Shaping a minibinder against a MaoC-like dehydratase domain

A tryptophan sits on a strand of this target, next to a run of backbone that another strand can pair with. The target is the N-terminal part of a bacterial MaoC-like dehydratase domain-containing protein, and the binder is a 68-residue miniprotein. All structures and binding outcomes here are computed, with nothing measured in a lab.

Target sequence: MSLESDFEAIPIGFDLGEWEMILDEETINTYADRMQWKAREVIDKLHCAPPGTSIGLHPRMQFAKFTNLKSAIWAKSEHEFLKPFKMGTKLRIRGKIVDKFVKRGRFYKVAEFEALDENGEVLMRSRETGINVE

Starting binder: SITIIPEFNYDLKKDDDDDDDGEDGARRRLLIHEYAFNYAQQNVPDNSSETLVIDGVTVTVRKELNPN

Predicted starting complex, target first:
Amino acid sequence: MSLESDFEAIPIGFDLGEWEMILDEETINTYADRMQWKAREVIDKLHCAPPGTSIGLHPRMQFAKFTNLKSAIWAKSEHEFLKPFKMGTKLRIRGKIVDKFVKRGRFYKVAEFEALDENGEVLMRSRETGINVE
Amino acid sequence: SITIIPEFNYDLKKDDDDDDDGEDGARRRLLIHEYAFNYAQQNVPDNSSETLVIDGVTVTVRKELNPN
């Protein structure tokens, strides 16, 4: 199957599903250690995760749906943080393909994601543009 | 609210050599994305941008502070 054929098959509005992540202390501290997060007072005193603790799930959600992806390159992303990620929150992360286009012979897809708390409030949203490559 | 906007300038002609293709290349790019993102959150002043080179990839990261 050609790259062009795989790209053309992606419908606008394609549902990337909904994944969950619990912001427990172990998850937060593992992420903070891995990312060398300096603002430990936010974790220790305010009981909040570093903003973006969940962003690594976004490409995993896409690979789970697009199993034919051999390589993908993030060209640009925009991540808006609306409210704090409080420790103990069960995040619901959902996403969809909202656009695709061709530019200079390269195939781009645009995904949007939201992370919601248990009350359905949007804590973070993003718009991520990736290039599909051979 | 705060918006973090990384933009990645991969040398796609270099990628024709296929050293980073497949799942290993995707994991590397995810790590570069996460590092740039966390760097911007911690080190880039509000309403500013910086250009980084991470593992050979040039990334321009913008941090916007939205009022309210």

That tryptophan is the target's Trp74. The binder's first strand pairs with the target backbone from Ala75 to Phe81, while its second helix lies across Trp74 and reaches toward target Trp37. Each round alters the working design, the best one so far, and changes carry forward only if they improve on it.

Round 1 makes Leu31Val/Glu34Arg in the second helix. Leu31 only grazes target Arg34, while the binder's Glu34 forms a salt bridge with that arginine and rests on target Met35 and Ile55. Predicted affinity falls steeply. The binder can no longer be placed reliably, so there are no new contacts to read. Repulsion between the arginines is a likely cause, though the valine may contribute.

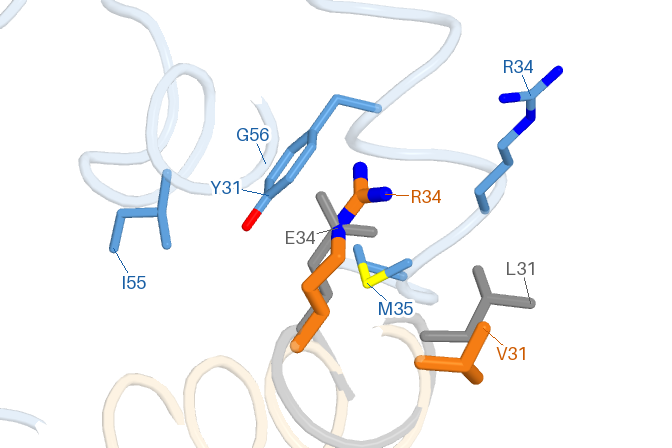
Leu31Val/Glu34Arg near target Arg34, Met35 and Ile55, with old side chains gray, new ones orange and target residues blue. In every panel, a dashed line is a polar contact in that particular model; only those that persist from model to model count as bonds in the text.

Round 2 tries Ile2Val/Ala26Gln. Ile2, in the first strand, pairs through its backbone with target Phe81, and Ala26, in the second helix, touches target Phe63. Computed binding goes up, and both changes enter the working design. Val2 keeps the pairing, while Gln26 stays against Phe63 and adds hydrogen bonds to target Ser71 and the Ala72 backbone. Its longer polar reach may help, but its effect cannot be separated from the valine's.

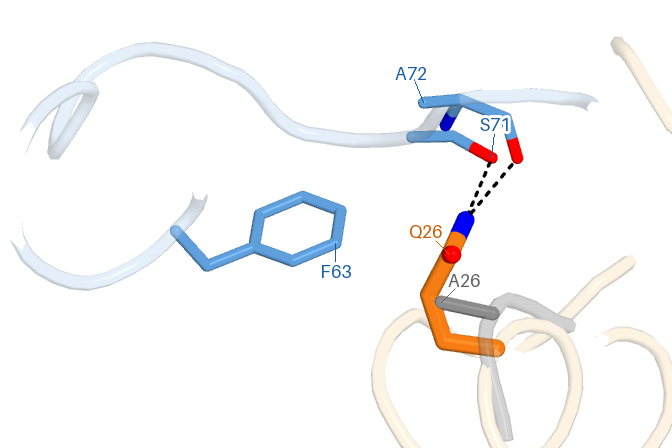
Ala26Gln beside target Phe63, Ser71 and Ala72.

Round 3, Gln26Ala/Asn38Asp, removes that glutamine and puts a charge on a helix position that hydrogen bonds to target Tyr31 and touches Met35. The result is a predicted loss. Ala26 retains only the contact with target Phe63, and Asp38 still bonds to target Tyr31 but trades Met35 for Trp37. Either the missing hydrogen bonds or a carboxylate among aromatic rings could be responsible.

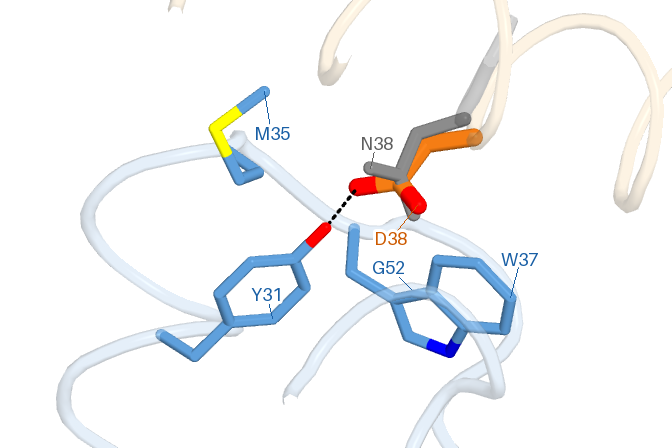
Asn38Asp among target Tyr31, Met35 and Trp37.

Round 4 tests Asp16Val, at a first-helix position with no lasting target contact. Predicted affinity holds about level. Val16 finds target Ile73 and Val133, but the binder's Arg29 slips off target Trp74, so the shifts may cancel.

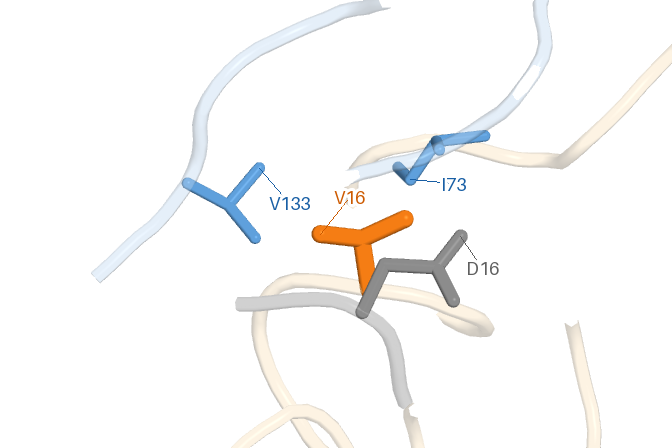
Asp16Val with target Ile73 and Val133.

Round 5 brings His33Phe/Gln42Arg to the second helix. His33 lies against target Trp74 and hydrogen bonds to Ser77 and His79, while Gln42 touches target Trp37 and bonds to the Lys38 backbone. The modelled interface deteriorates badly. Both new side chains still nestle against the target, with Phe33 also reaching its Ile55, but those hydrogen bonds vanish. This round alone cannot say which change matters.

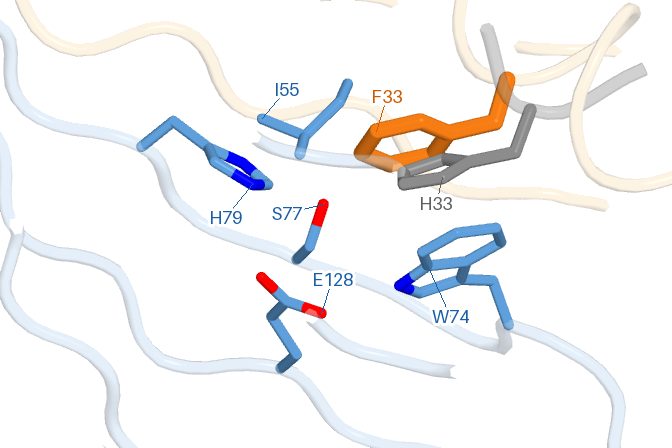
His33Phe amid target Ile55, Trp74, Ser77 and His79.

Round 6 makes Glu7Lys/Phe8Asn in the first strand. Glu7 lies along target Lys76, and Phe8 covers target Trp74 while pairing with the Ala75 backbone. Computed binding goes far down. Neither replacement holds a stable contact, and the binder shifts. Placing lysine beside lysine and removing an aromatic partner for the tryptophan could each unsettle the strand.

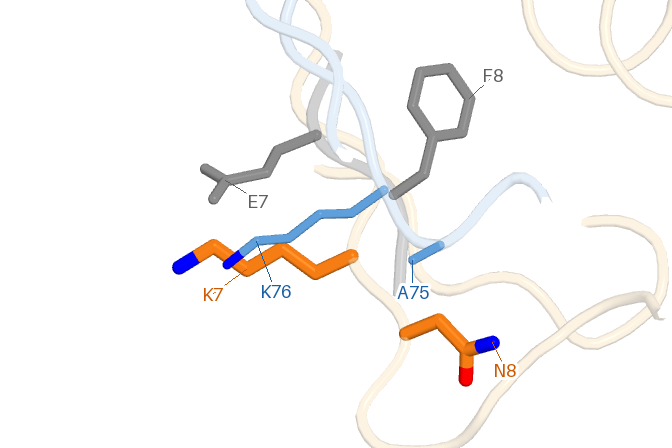
Glu7Lys/Phe8Asn near target Ala75 and Lys76, with the old binder overlaid on the new pose.

Round 7 is Tyr10Arg/Arg29Val. Tyr10, in a loop, touches target Ile73. Arg29, in the second helix, spans target Ile73 and Trp74 and hydrogen bonds to Ser71 and the Ala72 backbone. A large predicted loss follows. Arg10 finds no regular partner, Val29 reaches only target Trp74, and the first strand slides out of register. One or both original residues probably help position the binder.

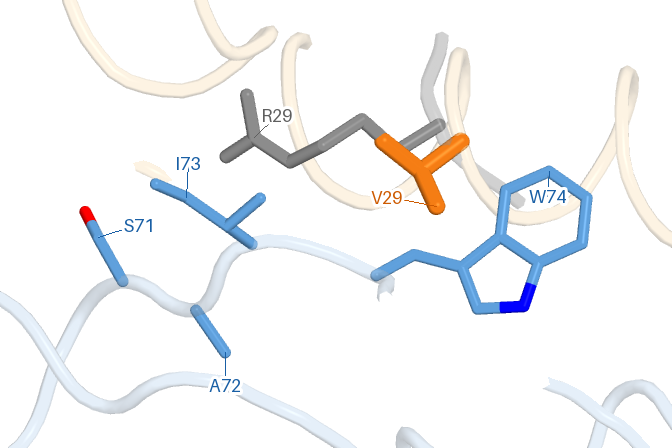
Arg29Val beside target Ser71, Ala72, Ile73 and Trp74.

Round 8 combines Leu12Ile/Asn38Arg. Leu12, in the first helix, leans on target Arg106, and Asn38 meets target Tyr31 and Met35. The pair is predicted to diminish binding greatly. Ile12 stays with Arg106 and adds a hydrogen bond from its backbone, while Arg38 touches target Met35 and Trp37 but drops the Tyr31 bond. A long, charged side chain may suit this patch poorly, though the isoleucine could share the blame.

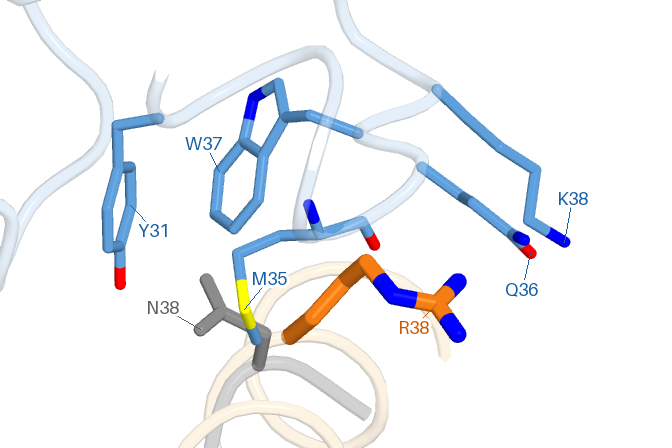
Asn38Arg near target Tyr31, Met35, Trp37 and Lys38.

Round 9, Asp16Leu/Gln42Glu, revisits the unengaged aspartate and the glutamine beside target Trp37 and Lys38. Computed binding hardly moves. Leu16 meets target Ile73 and Val133, and Glu42 bonds to the target backbone at Lys38 and Ala39. Losses elsewhere, including the contact between binder Phe37 and target Phe81, may offset these additions.

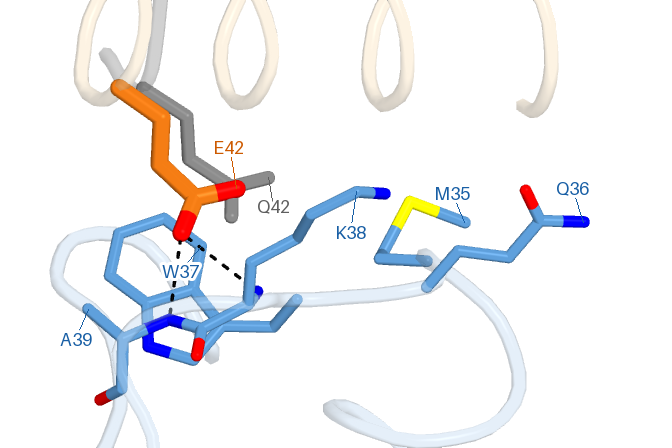
Gln42Glu along target Trp37, Lys38 and Ala39.

Round 10 tries Ile5Asn/Gln26Trp. Ile5, in the first strand, lies across target Lys76 and Glu78, and Gln26 bonds to target Ser71 and Ala72. Predicted affinity falls sharply. Asn5 keeps only Glu78, while Trp26 sits on target Pro59 and Phe63 without the hydrogen bonds. The bulky ring may fit poorly, or asparagine may support the strand less well than isoleucine.

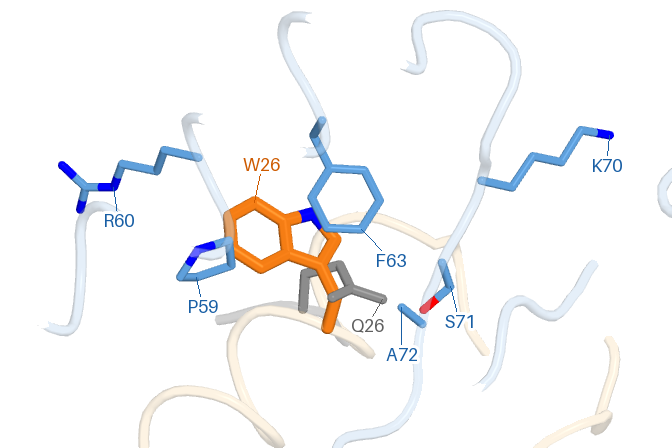
Gln26Trp near target Pro59, Phe63, Ser71 and Ala72.

Round 11 makes Pro6Leu, replacing a first-strand proline that touches target Ser77 and pairs with its backbone. This is predicted to boost binding, and Leu6 joins the working design. The pairing persists, binder Glu7 gains a salt bridge to target Lys76, and binder Asn43 bonds to target Lys38. Since the leucine side chain adds no contact, the benefit probably comes from the backbone: proline lacks an amide hydrogen and fits awkwardly in strands.

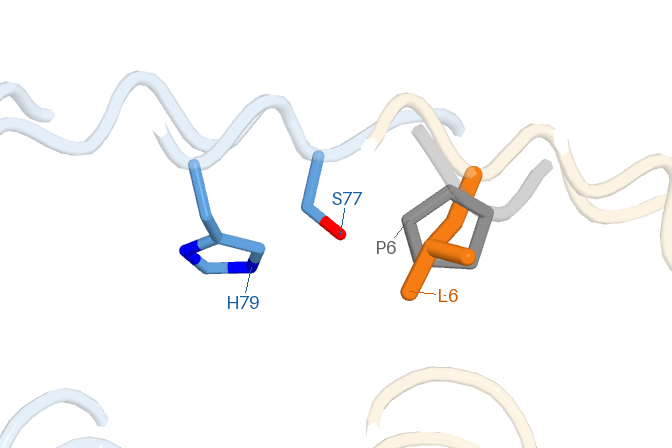
Pro6Leu opposite target Ser77 and His79.

Round 12 enlarges side chains with Val2Phe/Phe37Trp. Val2 pairs with target Phe81, and Phe37, in the second helix, fills a hollow lined by target Gly52, Ile55, His79, Phe81 and Met124. The predicted loss is large. Phe2 adds side-chain contact with Phe81, while the new tryptophan picks up target Pro51 but loses His79 and Met124. Either larger ring may crowd this corner.

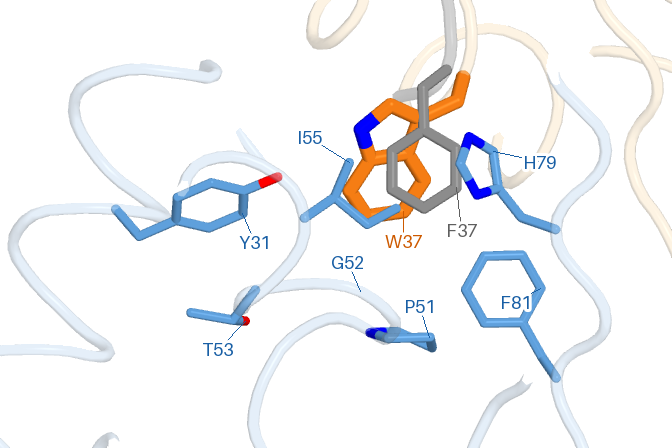
Phe37Trp among target Pro51, Gly52, Ile55, His79 and Phe81.

Round 13 tests Asn38Val, where the asparagine now touches target Met35 and Trp37 as well as bonding to Tyr31. The modelled interface fares about the same. Valine preserves the nonpolar contacts without the hydrogen bond, which suggests the bond is dispensable. If this position caused the earlier predicted losses, charge or bulk is the likelier reason.

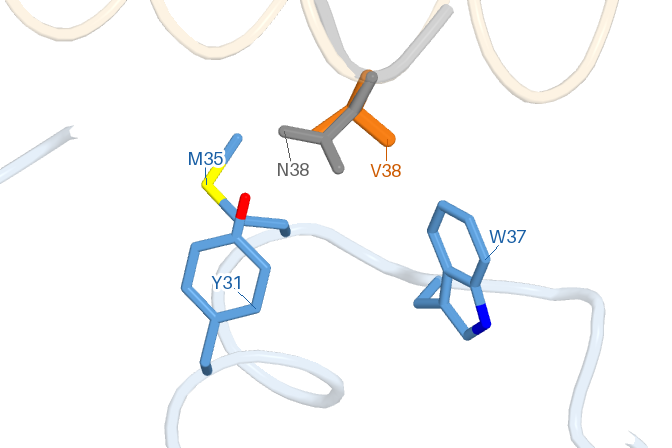
Asn38Val with target Tyr31, Met35 and Trp37.

Round 14, Tyr35Lys/Leu52Ile, alters the second helix and second strand at positions with no consistent target contact. Predicted affinity is essentially unchanged. Lys35 merely brushes target Met35 and Ile52 stays clear, so there is probably little at stake.

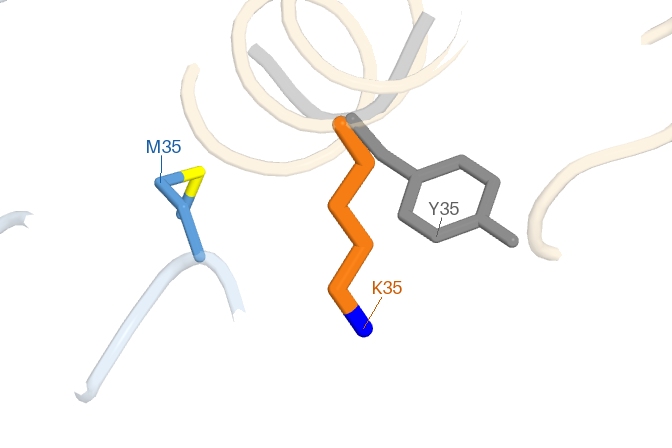
Tyr35Lys next to target Met35.

Round 15 makes Ile5Ser/Leu30Tyr. Ile5 now rests on target Glu78, and Leu30, in the second helix, on target Pro59 and Trp74. Computed binding goes down. Ser5 scarcely reaches the target, Tyr30 extends to target Gly56, and binder Glu7 loses its salt bridge. A polar residue at position 5 is again a suspect, as is the tyrosine's size.

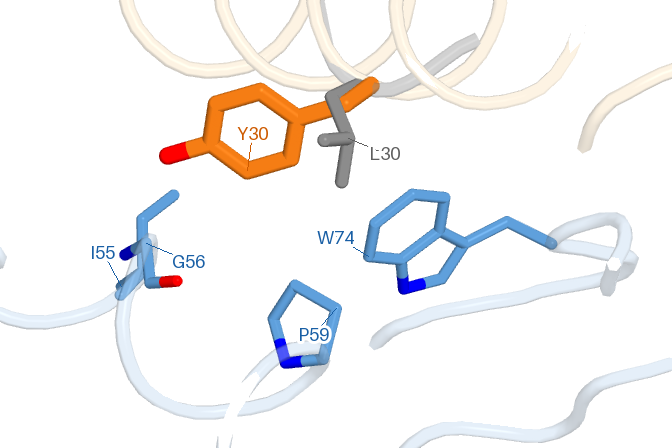
Leu30Tyr near target Gly56, Pro59 and Trp74.

Round 16 tries Asp15Glu/Leu30Ser. Asp15, in the first helix, has no settled target partner, and Leu30 still touches target Pro59 and Trp74. Predicted affinity rises, and both changes are kept. Glu15 reaches target Ile73, while Ser30 only skims the leucine's former partners. Binder Asp16 gains a salt bridge to target Arg106, and binder Gln26 recovers a bond to target Ser71 lost in round 11. The longer glutamate or the smaller serine may let the helices settle better.

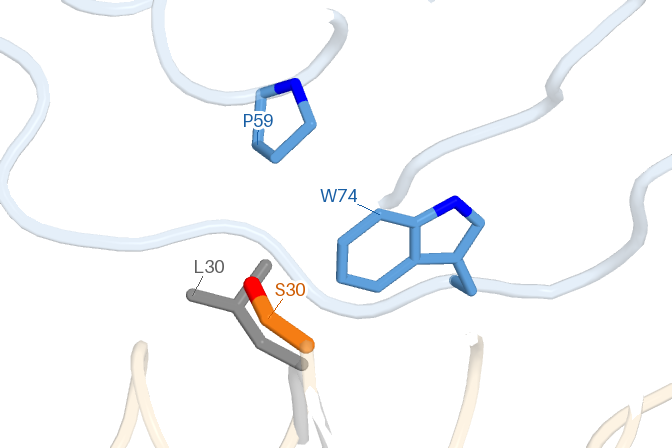
Leu30Ser facing target Pro59 and Trp74.

Round 17 is Ile4Val/Gln41Leu. Ile4 pairs with target His79 and touches Phe81. Gln41, in the second helix, contacts target Trp37, Pro51 and Phe81 and bonds to the Pro51 backbone. Computed binding stays roughly where it was. Of these contacts only the glutamine's hydrogen bond goes, suggesting that nonpolar contact is enough there.

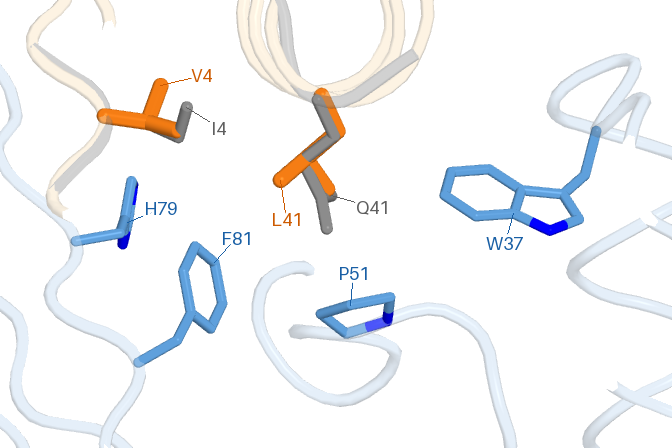
Ile4Val/Gln41Leu with target Trp37, Pro51, His79 and Phe81.

Round 18 combines His33Phe/Tyr35Glu. His33 still lies on target Trp74 and bonds to Ser77 and His79, and Tyr35 now touches target Met35. There is no clear predicted gain or loss. Phe33 presses on target Ile55 and Trp74 without hydrogen bonds, and Glu35 disengages. A ring may therefore suffice at position 33, which casts suspicion on Gln42Arg in round 5, although the working design has changed since then.

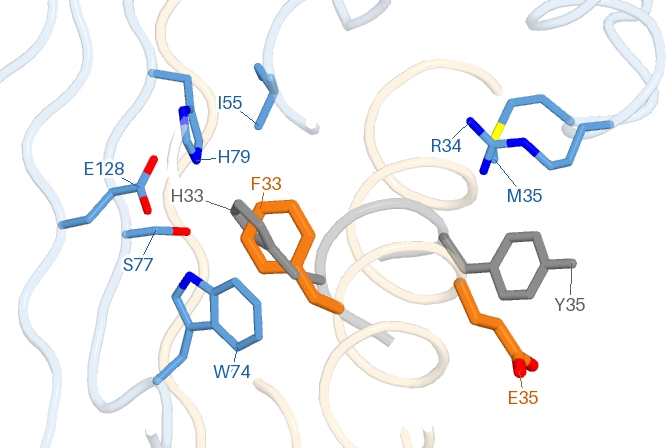
His33Phe/Tyr35Glu near target Met35, Ile55, Trp74, Ser77 and His79.

Round 19, Gln26Ala/Gln41Leu, replaces the glutamine bonded to target Ser71 and Ala72 and the one bonded to target Pro51. Predicted affinity remains about even. Ala26 keeps target Phe63, and Leu41 keeps target Trp37, Pro51 and Phe81. The lost hydrogen bonds appear optional here, a reason for caution in crediting Gln26 for round 2 or blaming its removal for round 3.

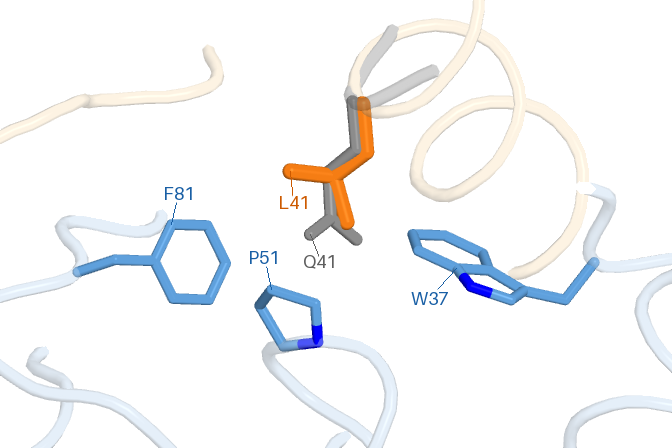
Gln41Leu against target Trp37, Pro51 and Phe81.

The best design overall is the one from round 16. It carries Ile2Val/Pro6Leu/Asp15Glu/Ala26Gln/Leu30Ser, and its confidently modelled interface represents a large predicted gain over the start.

Final binder: SVTIILEFNYDLKKEDDDDDDGEDGQRRRSLIHEYAFNYAQQNVPDNSSETLVIDGVTVTVRKELNPN

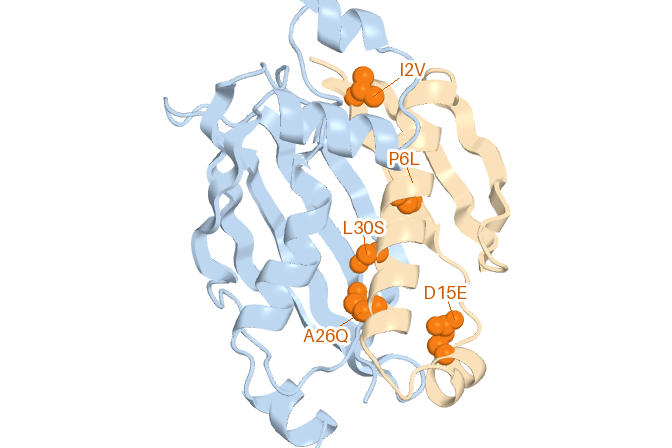
The final complex, with the target pale blue, the binder pale orange and side chains that differ from the start as orange spheres.

The predictions favor a binder whose first strand pairs cleanly with the target from Ala75 to Phe81. That means leucine over proline at binder position 6, the only predicted gain traced to a single change, with branched nonpolar residues at 2, 4 and 5. Around target Ile73 and Trp74, they favor keeping the binder's aromatic Phe8 and Tyr10, the long, hydrogen-bonding Arg29 and a ring at 33, while a small residue serves at 30. Acidic binder residues suit the target's positive charges: Glu34 facing Arg34, Glu7 beside Lys76 and Asp16 near Arg106.

Farther along the binder's second helix, the predictions favor phenylalanine in the hollow at 37, uncharged side chains of modest size at 38 and 41, and glutamine or glutamate at 42. They argue against positive charge at 7, 34 or 42, either charge at 38, small polar residues at 5, and oversized rings at 2, 26, 30 or 37. These warnings come from paired changes, so each marks a suspect without proving a cause.